The target is a bacterial protein containing a peptidase M15A C-terminal domain, and the sequence shown may be just one domain of it. Its binding site spans helices, loops and strands, mixing polar groups with nonpolar patches and several basic side chains.

Target sequence: MNKNTLIALSVVAAEAVVPLDAKEAASHFTIRELTHSATARRLGIDNTPPPQAVEAMYRLINDVLEPARIQYGSPIYVNSGYRCKALNKAVGGAERSYHLAGRAADLTTGSIEGNRRLYEILCTLPHRELILERGGIWIHVAW

The starting design, a 66-residue minibinder: MRREKRYSEWTPEEFAELVRAIIEEVRSGEMSPRRAERARHEMIIGGASSALLDYFLEALEEVLRE

Backbone model:
């Protein structure tokens, strides 16, 4: 139900409040931003996710990232999202990483204290992996 | 390019060259600072030395103050 974060603020048609396309305009995360990598660009790696990874990424956004962003109330930055096999190998990621499936993101708020607060929020949301990495420098979350 | 070579196999000189290129892209506006921080994160995963990563962070902060 979090895909309608601005439903109460949407401009309504005379007949009904349309849940909405406003969620796309109000979403704090996009597939494009979850797939960006300077390493991929420099090495000529095509990091375009296949359809099943895109579907997993929408689920990650809708069930985890957007609810967390709304609850946290301040920006959450994605340090890494989808990584294709070639990119994952190039950066030294784990061979069986959830990033390969579009199911994971590495997140930061910009501070260790903010990351600990965000971690507590993420504990209440769907996840198969949730790790506060390197003493709180970033959070790995996967569904 | 370096498709077959993982970051763990890079020389310090290769990393320094990449960092300098990224910093210049940020200075010129071709890359956002946020995306440069994502590149740094990829280097962390790849095992870049702490000295290089500290230099990168300091250089990025200096450009942002400009």
């Amino acid at each position: 139900m979090n895909k309608n974060t601005l439903i109460a603020l949407s401009v309504v048609a005379a007949e009904a409040v349309v849940p909405l396309d406003a969620k796309e305009a109000a979403s704090h995360f996009t597939i494009r931003e979850l797939t960006h990598s300077a390493t991929a660009r420099r090495l000529g790696i095509d990091n375009t996710p296949p359809p099943q990874a895109v579907e997993a990424m929408y689920r990650l956004i809708n069930d985890v990232l957007e609810p967390a962003r709304i609850q946290y109330g301040s920006p959450i930055y994605v340090n890494s999202g989808y990584r294709c096999k070639a990119l994952n190998k190039a950066v030294g990621g784990a061979e069986r990483s959830y990033h390969l499936a579009g199911r994971a993101a590495d997140l930061t708020t910009g501070s260790i204290e903010g990351n600990r607060r965000l971690y507590e929020i993420l504990c209440t949301l769907p996840h198969r992996e949730l790790i506060l990495e390197r003493g709180g420098i970033w959070i790995h979350v996967a569904w | 390019m370096r498709r077959e070579k993982r970051y763990s196999e890079w020389t310090p000189e290769e990393f320094a060259e990449l960092v300098r290129a990224i910093i210049e892209e940020v200075r010129s506006g071709e890359m956002s600072p946020r995306r440069a921080e994502r590149a740094r994160h990829e280097m962390i995963i790849g095992g870049a030395s702490s000295a290089l990563l500290d230099y990168f962070l300091e250089a990025l902060e200096e450009v942002l103050r400009e």

The binder's second helix supplies most of the contacts, running past the target's H36, T39, N79, V91 and W138. Its first helix meets the target's R41 and R42, and its opening loop lies near the target's L43 and A90. All structures and binding outcomes described here are computed, and none has been measured in a laboratory. Each candidate is made from the running best, initially the starting design, and compared with it.

How does the design fare with E62R, in the binder's third helix?

It ranks far lower and is set aside. Binder E62 has no steady contact with the target, and the candidate cannot be placed reliably, so the contacts do not explain the drop.

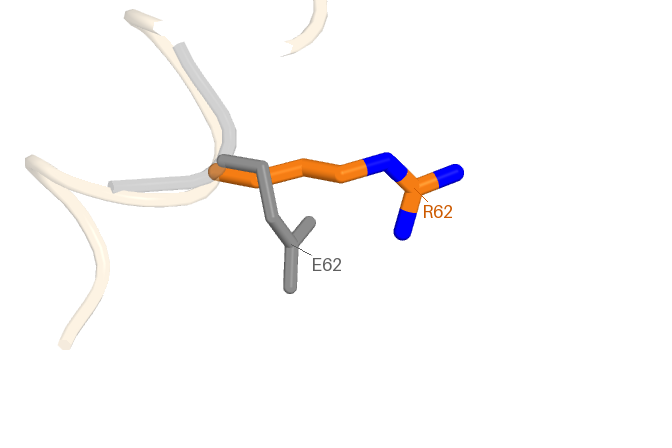
E62R is overlaid on the earlier pose, old side chain gray and new orange, with no target residue (blue in other close-ups) near enough to draw. Only one of the repeated predictions is pictured each time, with dashes for its possible hydrogen bonds; the text counts only contacts that most of the models share.

What happens when L18K in the first helix is paired with R38E in the second?

The pair ranks far lower, with no dependable binding pose. In the starting design, binder L18 rests against target R42, while binder R38 forms a salt bridge with target E33 and hydrogen bonds to the target backbone. Both substitutions could bring like charges together, but this candidate cannot separate their effects.

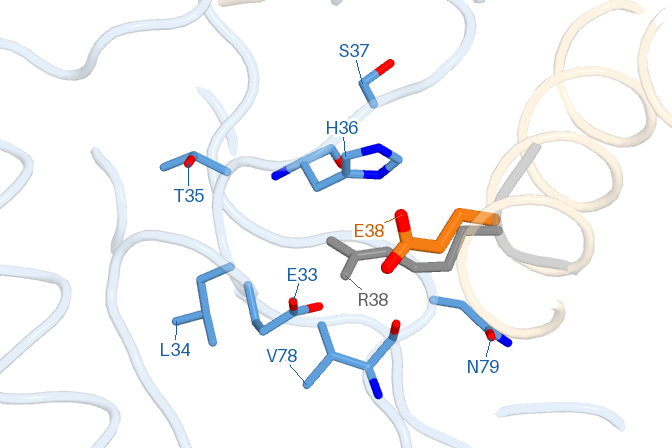
R38E is overlaid on the earlier pose near target E33, H36, V78 and N79.

Where do R3V in the opening loop and H41V in the second helix leave the design?

They leave it ranked far lower, and its placement becomes uncertain. Binder R3 originally touches target L43, and binder H41 fits against target N79, D106 and W138, hydrogen bonding to D106. Valine is shorter than either residue and has no polar side-chain group, so either substitution could contribute.

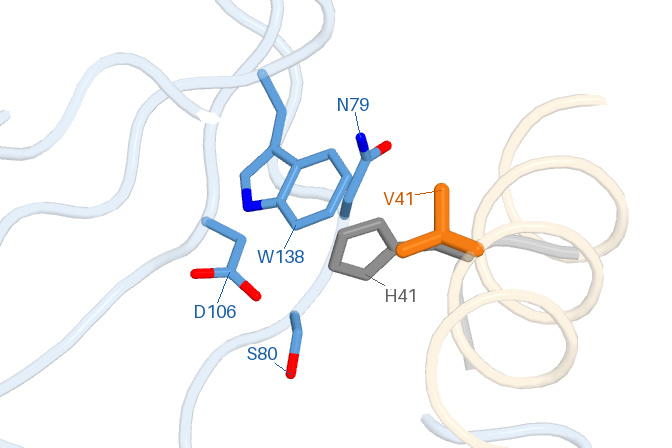
H41V is overlaid on the earlier pose among target N79, S80, D106 and W138.

What does Y7L do in the opening loop?

This candidate ranks far lower and has no trustworthy pose. Binder Y7 lies against target T39 and V91, hydrogen bonds to T39 and shares a backbone hydrogen bond with target A90. Leucine is hydrophobic but lacks the ring and hydroxyl that probably help hold this loop in place.

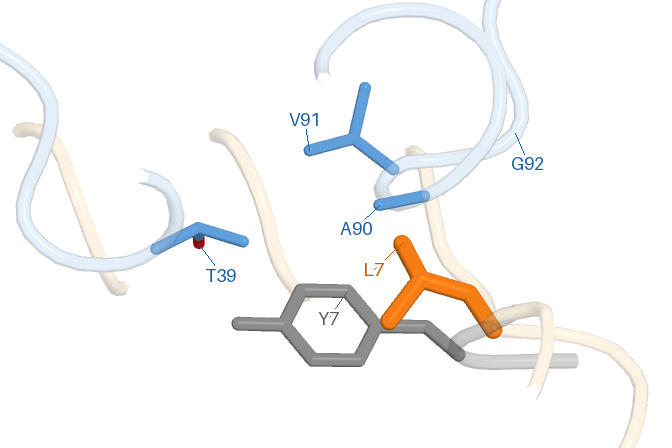
Y7L is overlaid on the earlier pose beside target T39, A90 and V91.

How does E4Y, in the same loop, compare?

It ranks higher and becomes the running best. Binder E4 has no steady partner, whereas Y4 reaches the target's L43, I45 and A86, and binder R3 gives up its contact with L43. An aromatic ring plausibly covers this nonpolar patch better than a charged side chain can.

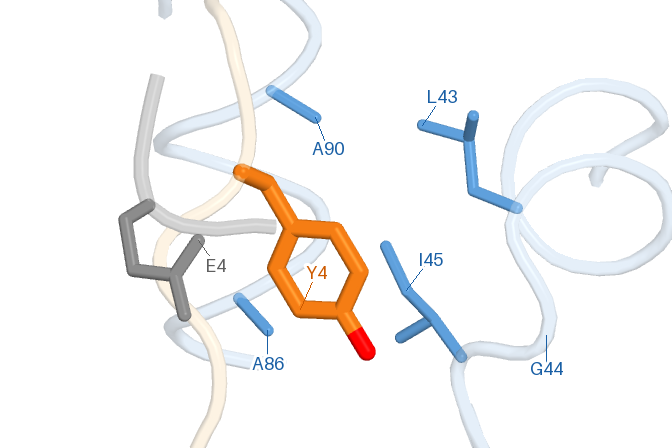
E4Y is shown with target L43, I45, A86 and A90.

What follows from reversing a charge in the second helix with R35D?

The design ranks higher, so D35 is carried forward with Y4. Binder R35 forms a salt bridge with target E33 and leans on target H36, but also sits near the positive target R32. D35 only grazes target H36 and A38. Relief of that repulsion may outweigh the lost bridge. Elsewhere, binder Y4 gains a hydrogen bond to the backbone of target L43, while binder R38 loses those to the backbone of target E33 and H36.

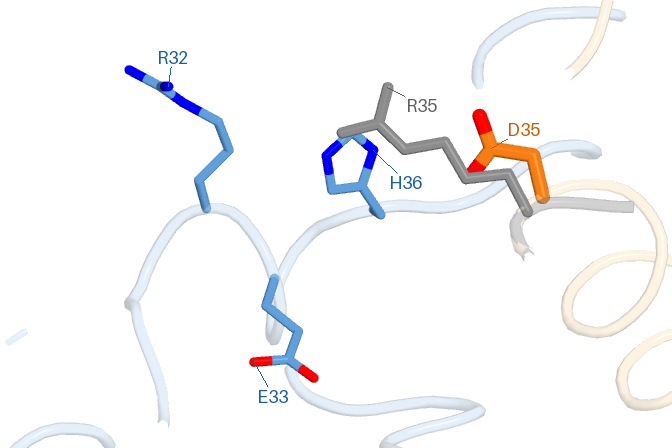
R35D is shown with target R32, E33 and H36.

How do D35Y and E42K, both in the second helix, fare together?

Together they rank far lower, and no reliable pose emerges. Binder D35 makes only light contact, but binder E42 hydrogen bonds to target S37 and T39, including the T39 backbone. Lysine cannot accept those bonds, and tyrosine adds bulk at position 35, so either could be responsible.

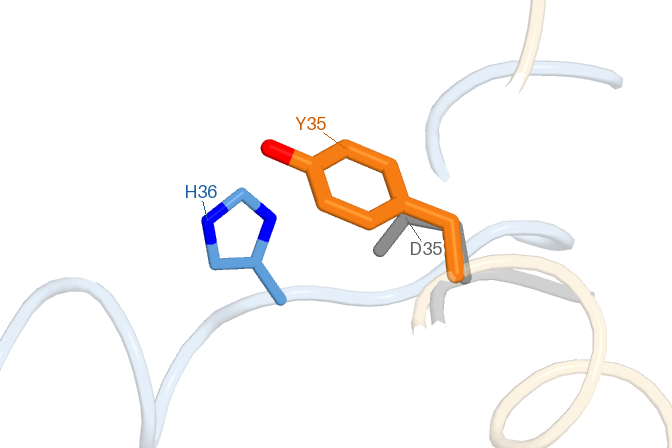
D35Y is overlaid on the earlier pose next to target H36.

What about E25D in the first helix combined with D35L?

This combination ranks far lower. Binder E25 pairs with target R42 in the running best, and D25 keeps that salt bridge. Binder L35 presses against target H36, S37 and A38, more contact than D35 makes, while binder Y4 loses its hydrogen bond to the target backbone. Added contact evidently does not guarantee stronger predicted binding.

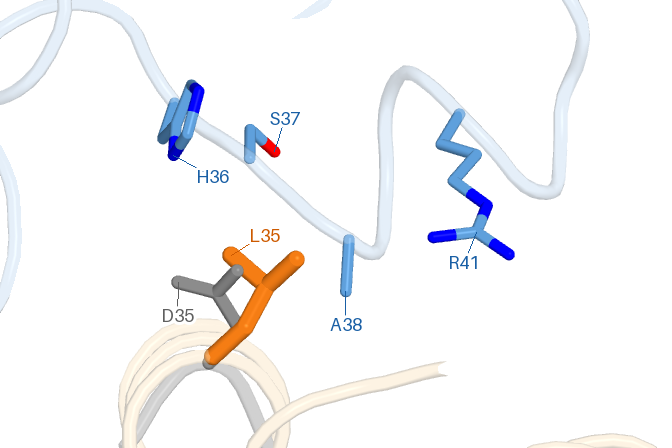
D35L is shown in the new pose with target H36, S37, A38 and R41.

Where does E25D rank by itself?

It ranks about the same, and E25 stays. The shorter side chain loses the salt bridge to target R42, while binder Y7 and W10 pick up contacts with that arginine, perhaps compensating. This suggests that the previous drop comes from D35L, alone or in combination, possibly because leucine suits that largely polar spot poorly.

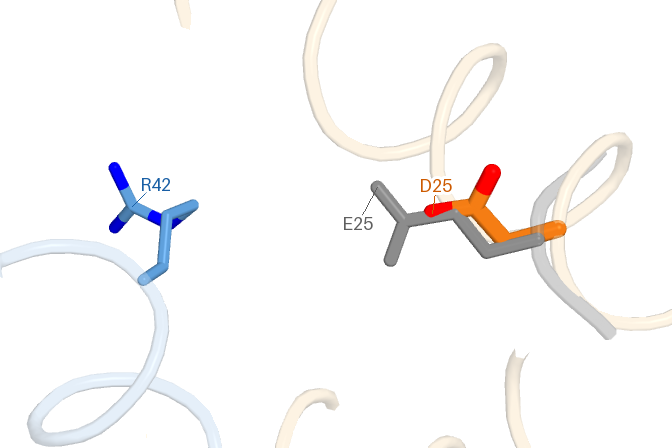
E25D is shown beside target R42.

What is the effect of E42Y in the second helix?

The candidate ranks far lower and cannot be positioned with confidence. Binder E42 touches target V91 and accepts hydrogen bonds from target S37 and T39. Its compact carboxylate can serve several donors at once, an arrangement that a bulky ring with one hydroxyl probably cannot reproduce.

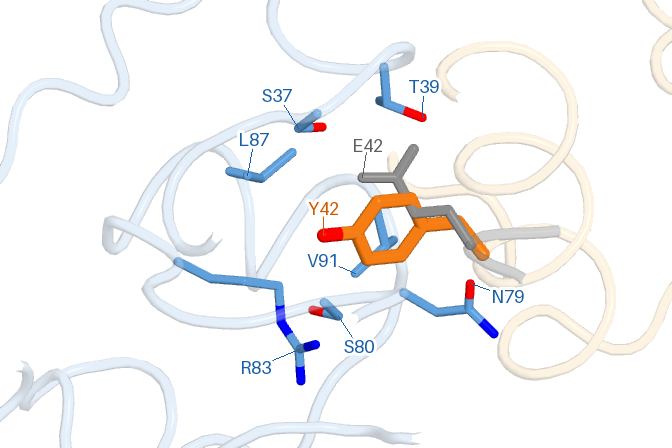
E42Y is overlaid on the earlier pose among target S37, T39, R83 and V91.

How does R38E fare without L18K?

Its rank is essentially unchanged, and R38 is kept. Binder R38 lies against target H36 and N79 and hydrogen bonds to the backbone of target V78. Glutamate finds alternatives, bonding to target H36 and the backbone of target A38. Either charge is tolerated here, which casts suspicion on L18K in the earlier pair, although the binder has since gained Y4 and D35.

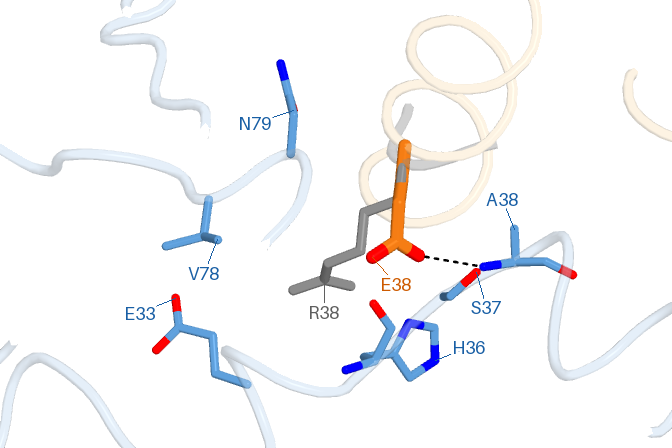
R38E is shown with target H36, S37, A38, V78 and N79.

What does I45T do in the binder's second helix?

It ranks lower and is not kept. Both side chains touch target V91, but threonine is smaller and partly polar, so it probably makes a poorer partner for valine. Binder Y4 also loses its hydrogen bond to the backbone of target L43, though E25D alone shows that loss without a drop.

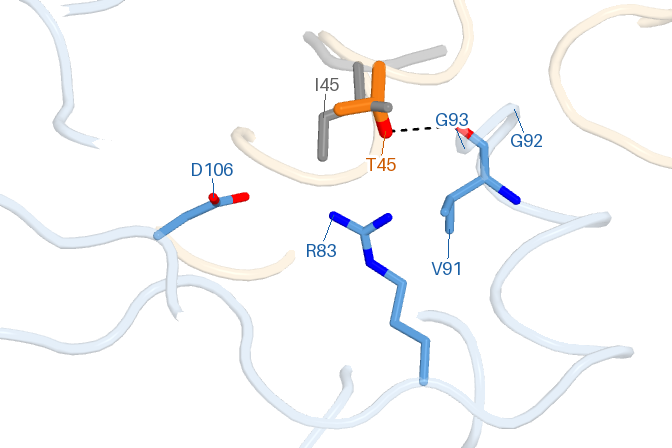
I45T is shown with target R83, V91, G92 and D106.

How does the design respond to W10M in the opening loop plus E58R in the third helix?

It ranks higher, and both substitutions join the running best. Binder W10 has no steady target contact and M10 just brushes target R42, while position 58 makes no steady contact before or after. Binder Y7 now lies against target R42 and hydrogen bonds to it. Binder Y4 trades target I45 for A90 and loses its backbone partner, and binder R6 stops touching target K89. The gain may reflect a resettled loop, but neither substitution can be credited alone.

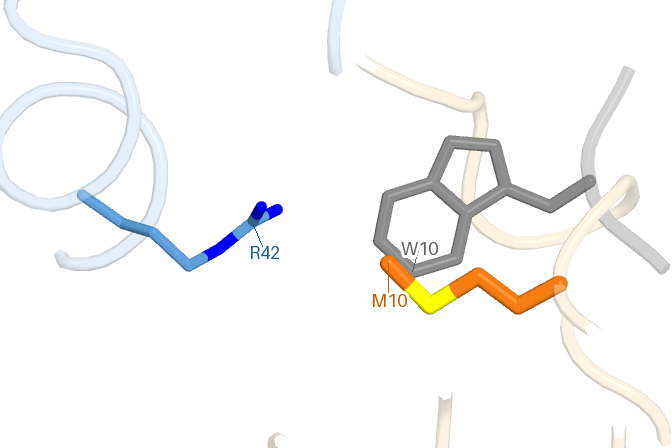
W10M is shown beside target R42.

What comes of E30R, in the loop before the second helix, together with A39R within that helix?

The result ranks far lower, with no credible pose. Binder E30 has no steady partner, and binder A39 only skims target A38. An arginine at 39 might crowd the interface, and extra positive charge may suit this basic site poorly, but the two substitutions are not tested separately.

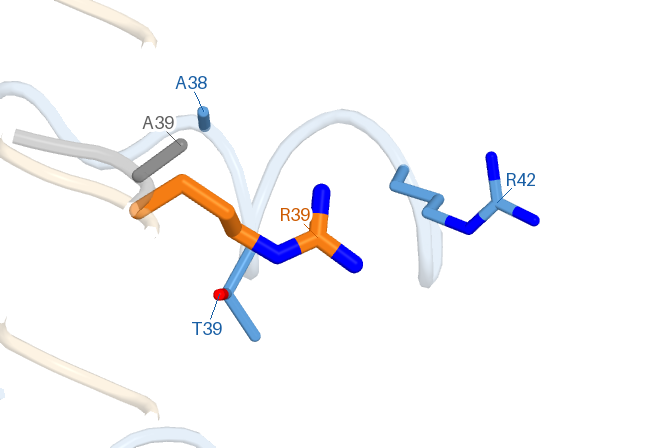
A39R is shown with target A38, T39 and R42.

How does I44W in the second helix compare?

It ranks about level, so I44 remains. Isoleucine already meets target W138, and tryptophan extends that contact to target I137. The binder's opening loop gains some contacts, but binder E25 loses a salt bridge with target R41 and binder R34 leaves target Y77. These gains and losses may cancel.

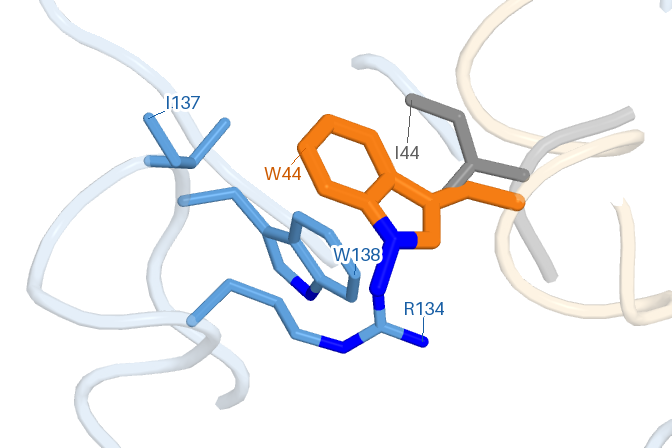
I44W is shown with target R134, I137 and W138.

What happens one position along, with I45M?

The rank hardly moves, and I45 is retained. Binder I45 rests on target V91, whereas methionine reaches target W138 instead. Taken with I45T, this suggests that a sizeable nonpolar side chain matters more here than which nonpolar neighbor it meets.

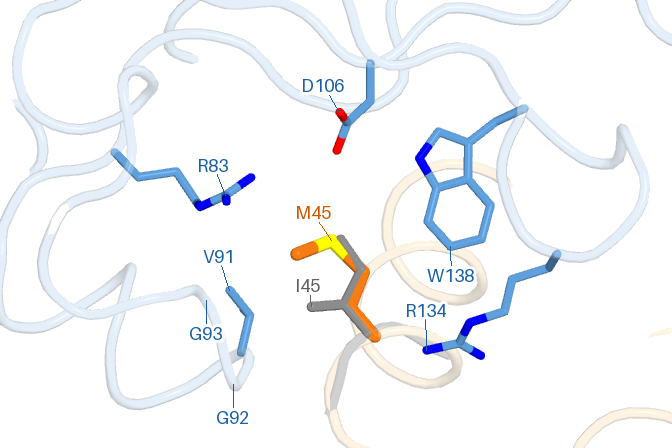
I45M is shown with target V91, D106 and W138.

Where does E42Y rank now that the binder carries M10 and R58?

Again it ranks far lower, without a reliable pose. Binder E42 still hydrogen bonds to target S37 and T39 in the running best. The same outcome in two backgrounds strengthens the inference that these bonds anchor the helix.

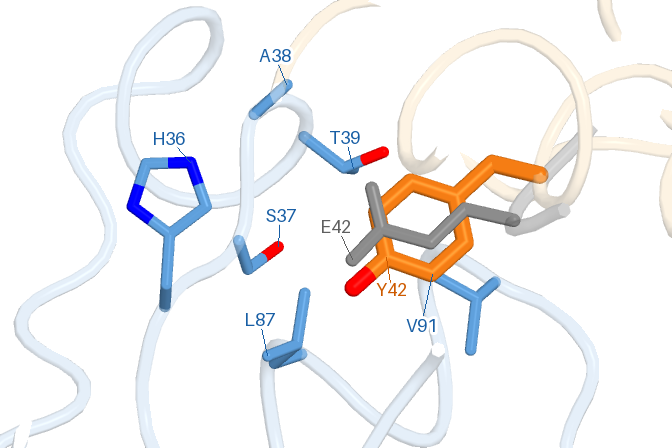
E42Y is overlaid on the earlier pose near target S37, A38, T39 and V91.

What do H41L and G46F do together in the second helix?

They rank far lower, and the binder shifts on the target. Binder L41 touches target N79 and T108 but lacks histidine's contacts with target D106 and W138. Binder F46 lies against target R83 and V91, without glycine's backbone hydrogen bond to V91. Lost polar bonding, added bulk or both could drive the shift.

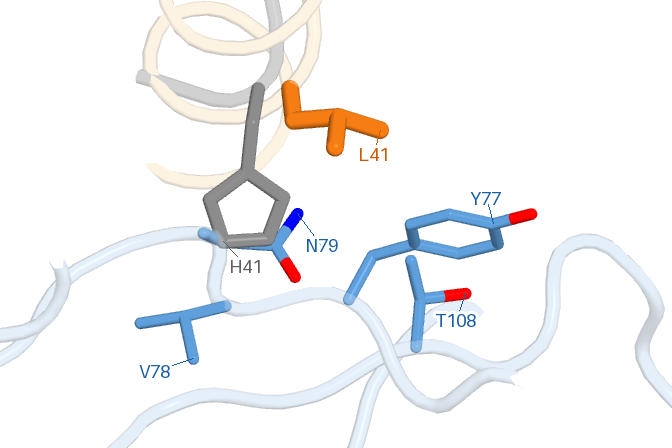
H41L is shown in the new pose with target Y77, V78, N79 and T108.

The best design overall carries E4Y, W10M, R35D and E58R. It ranks far higher than the starting design, and its interface is predicted with confidence.

Final sequence: MRRYKRYSEMTPEEFAELVRAIIEEVRSGEMSPRDAERARHEMIIGGASSALLDYFLRALEEVLRE

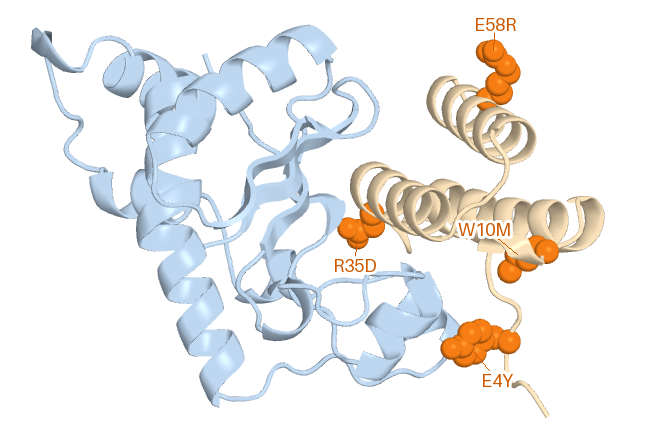
The whole final complex shows the target in pale blue and the binder in pale orange, with side chains that differ from the start as orange spheres.

The predictions favor a binder that keeps glutamate at 42 to hydrogen bond with target S37 and T39, and tyrosine at 7 to engage target T39 and R42. They also favor tyrosine at 4 over the nonpolar patch around target L43, a small acidic residue at 35 beside target H36, and sizeable nonpolar residues at 44 and 45 facing target W138 and V91. Binder L18, H41 and G46 appear worth keeping, as do M10 and R58, though the evidence for each comes only from paired substitutions. Binder positions 25 and 38 are more forgiving, accepting aspartate and glutamate respectively.

The predictions disfavor tyrosine at binder position 42, leucine at 7 and threonine at 45, and less certainly bulky residues at 35, 39 or 46. They also disfavor arginine at 62, a reminder that a position without target contacts is not automatically free to change.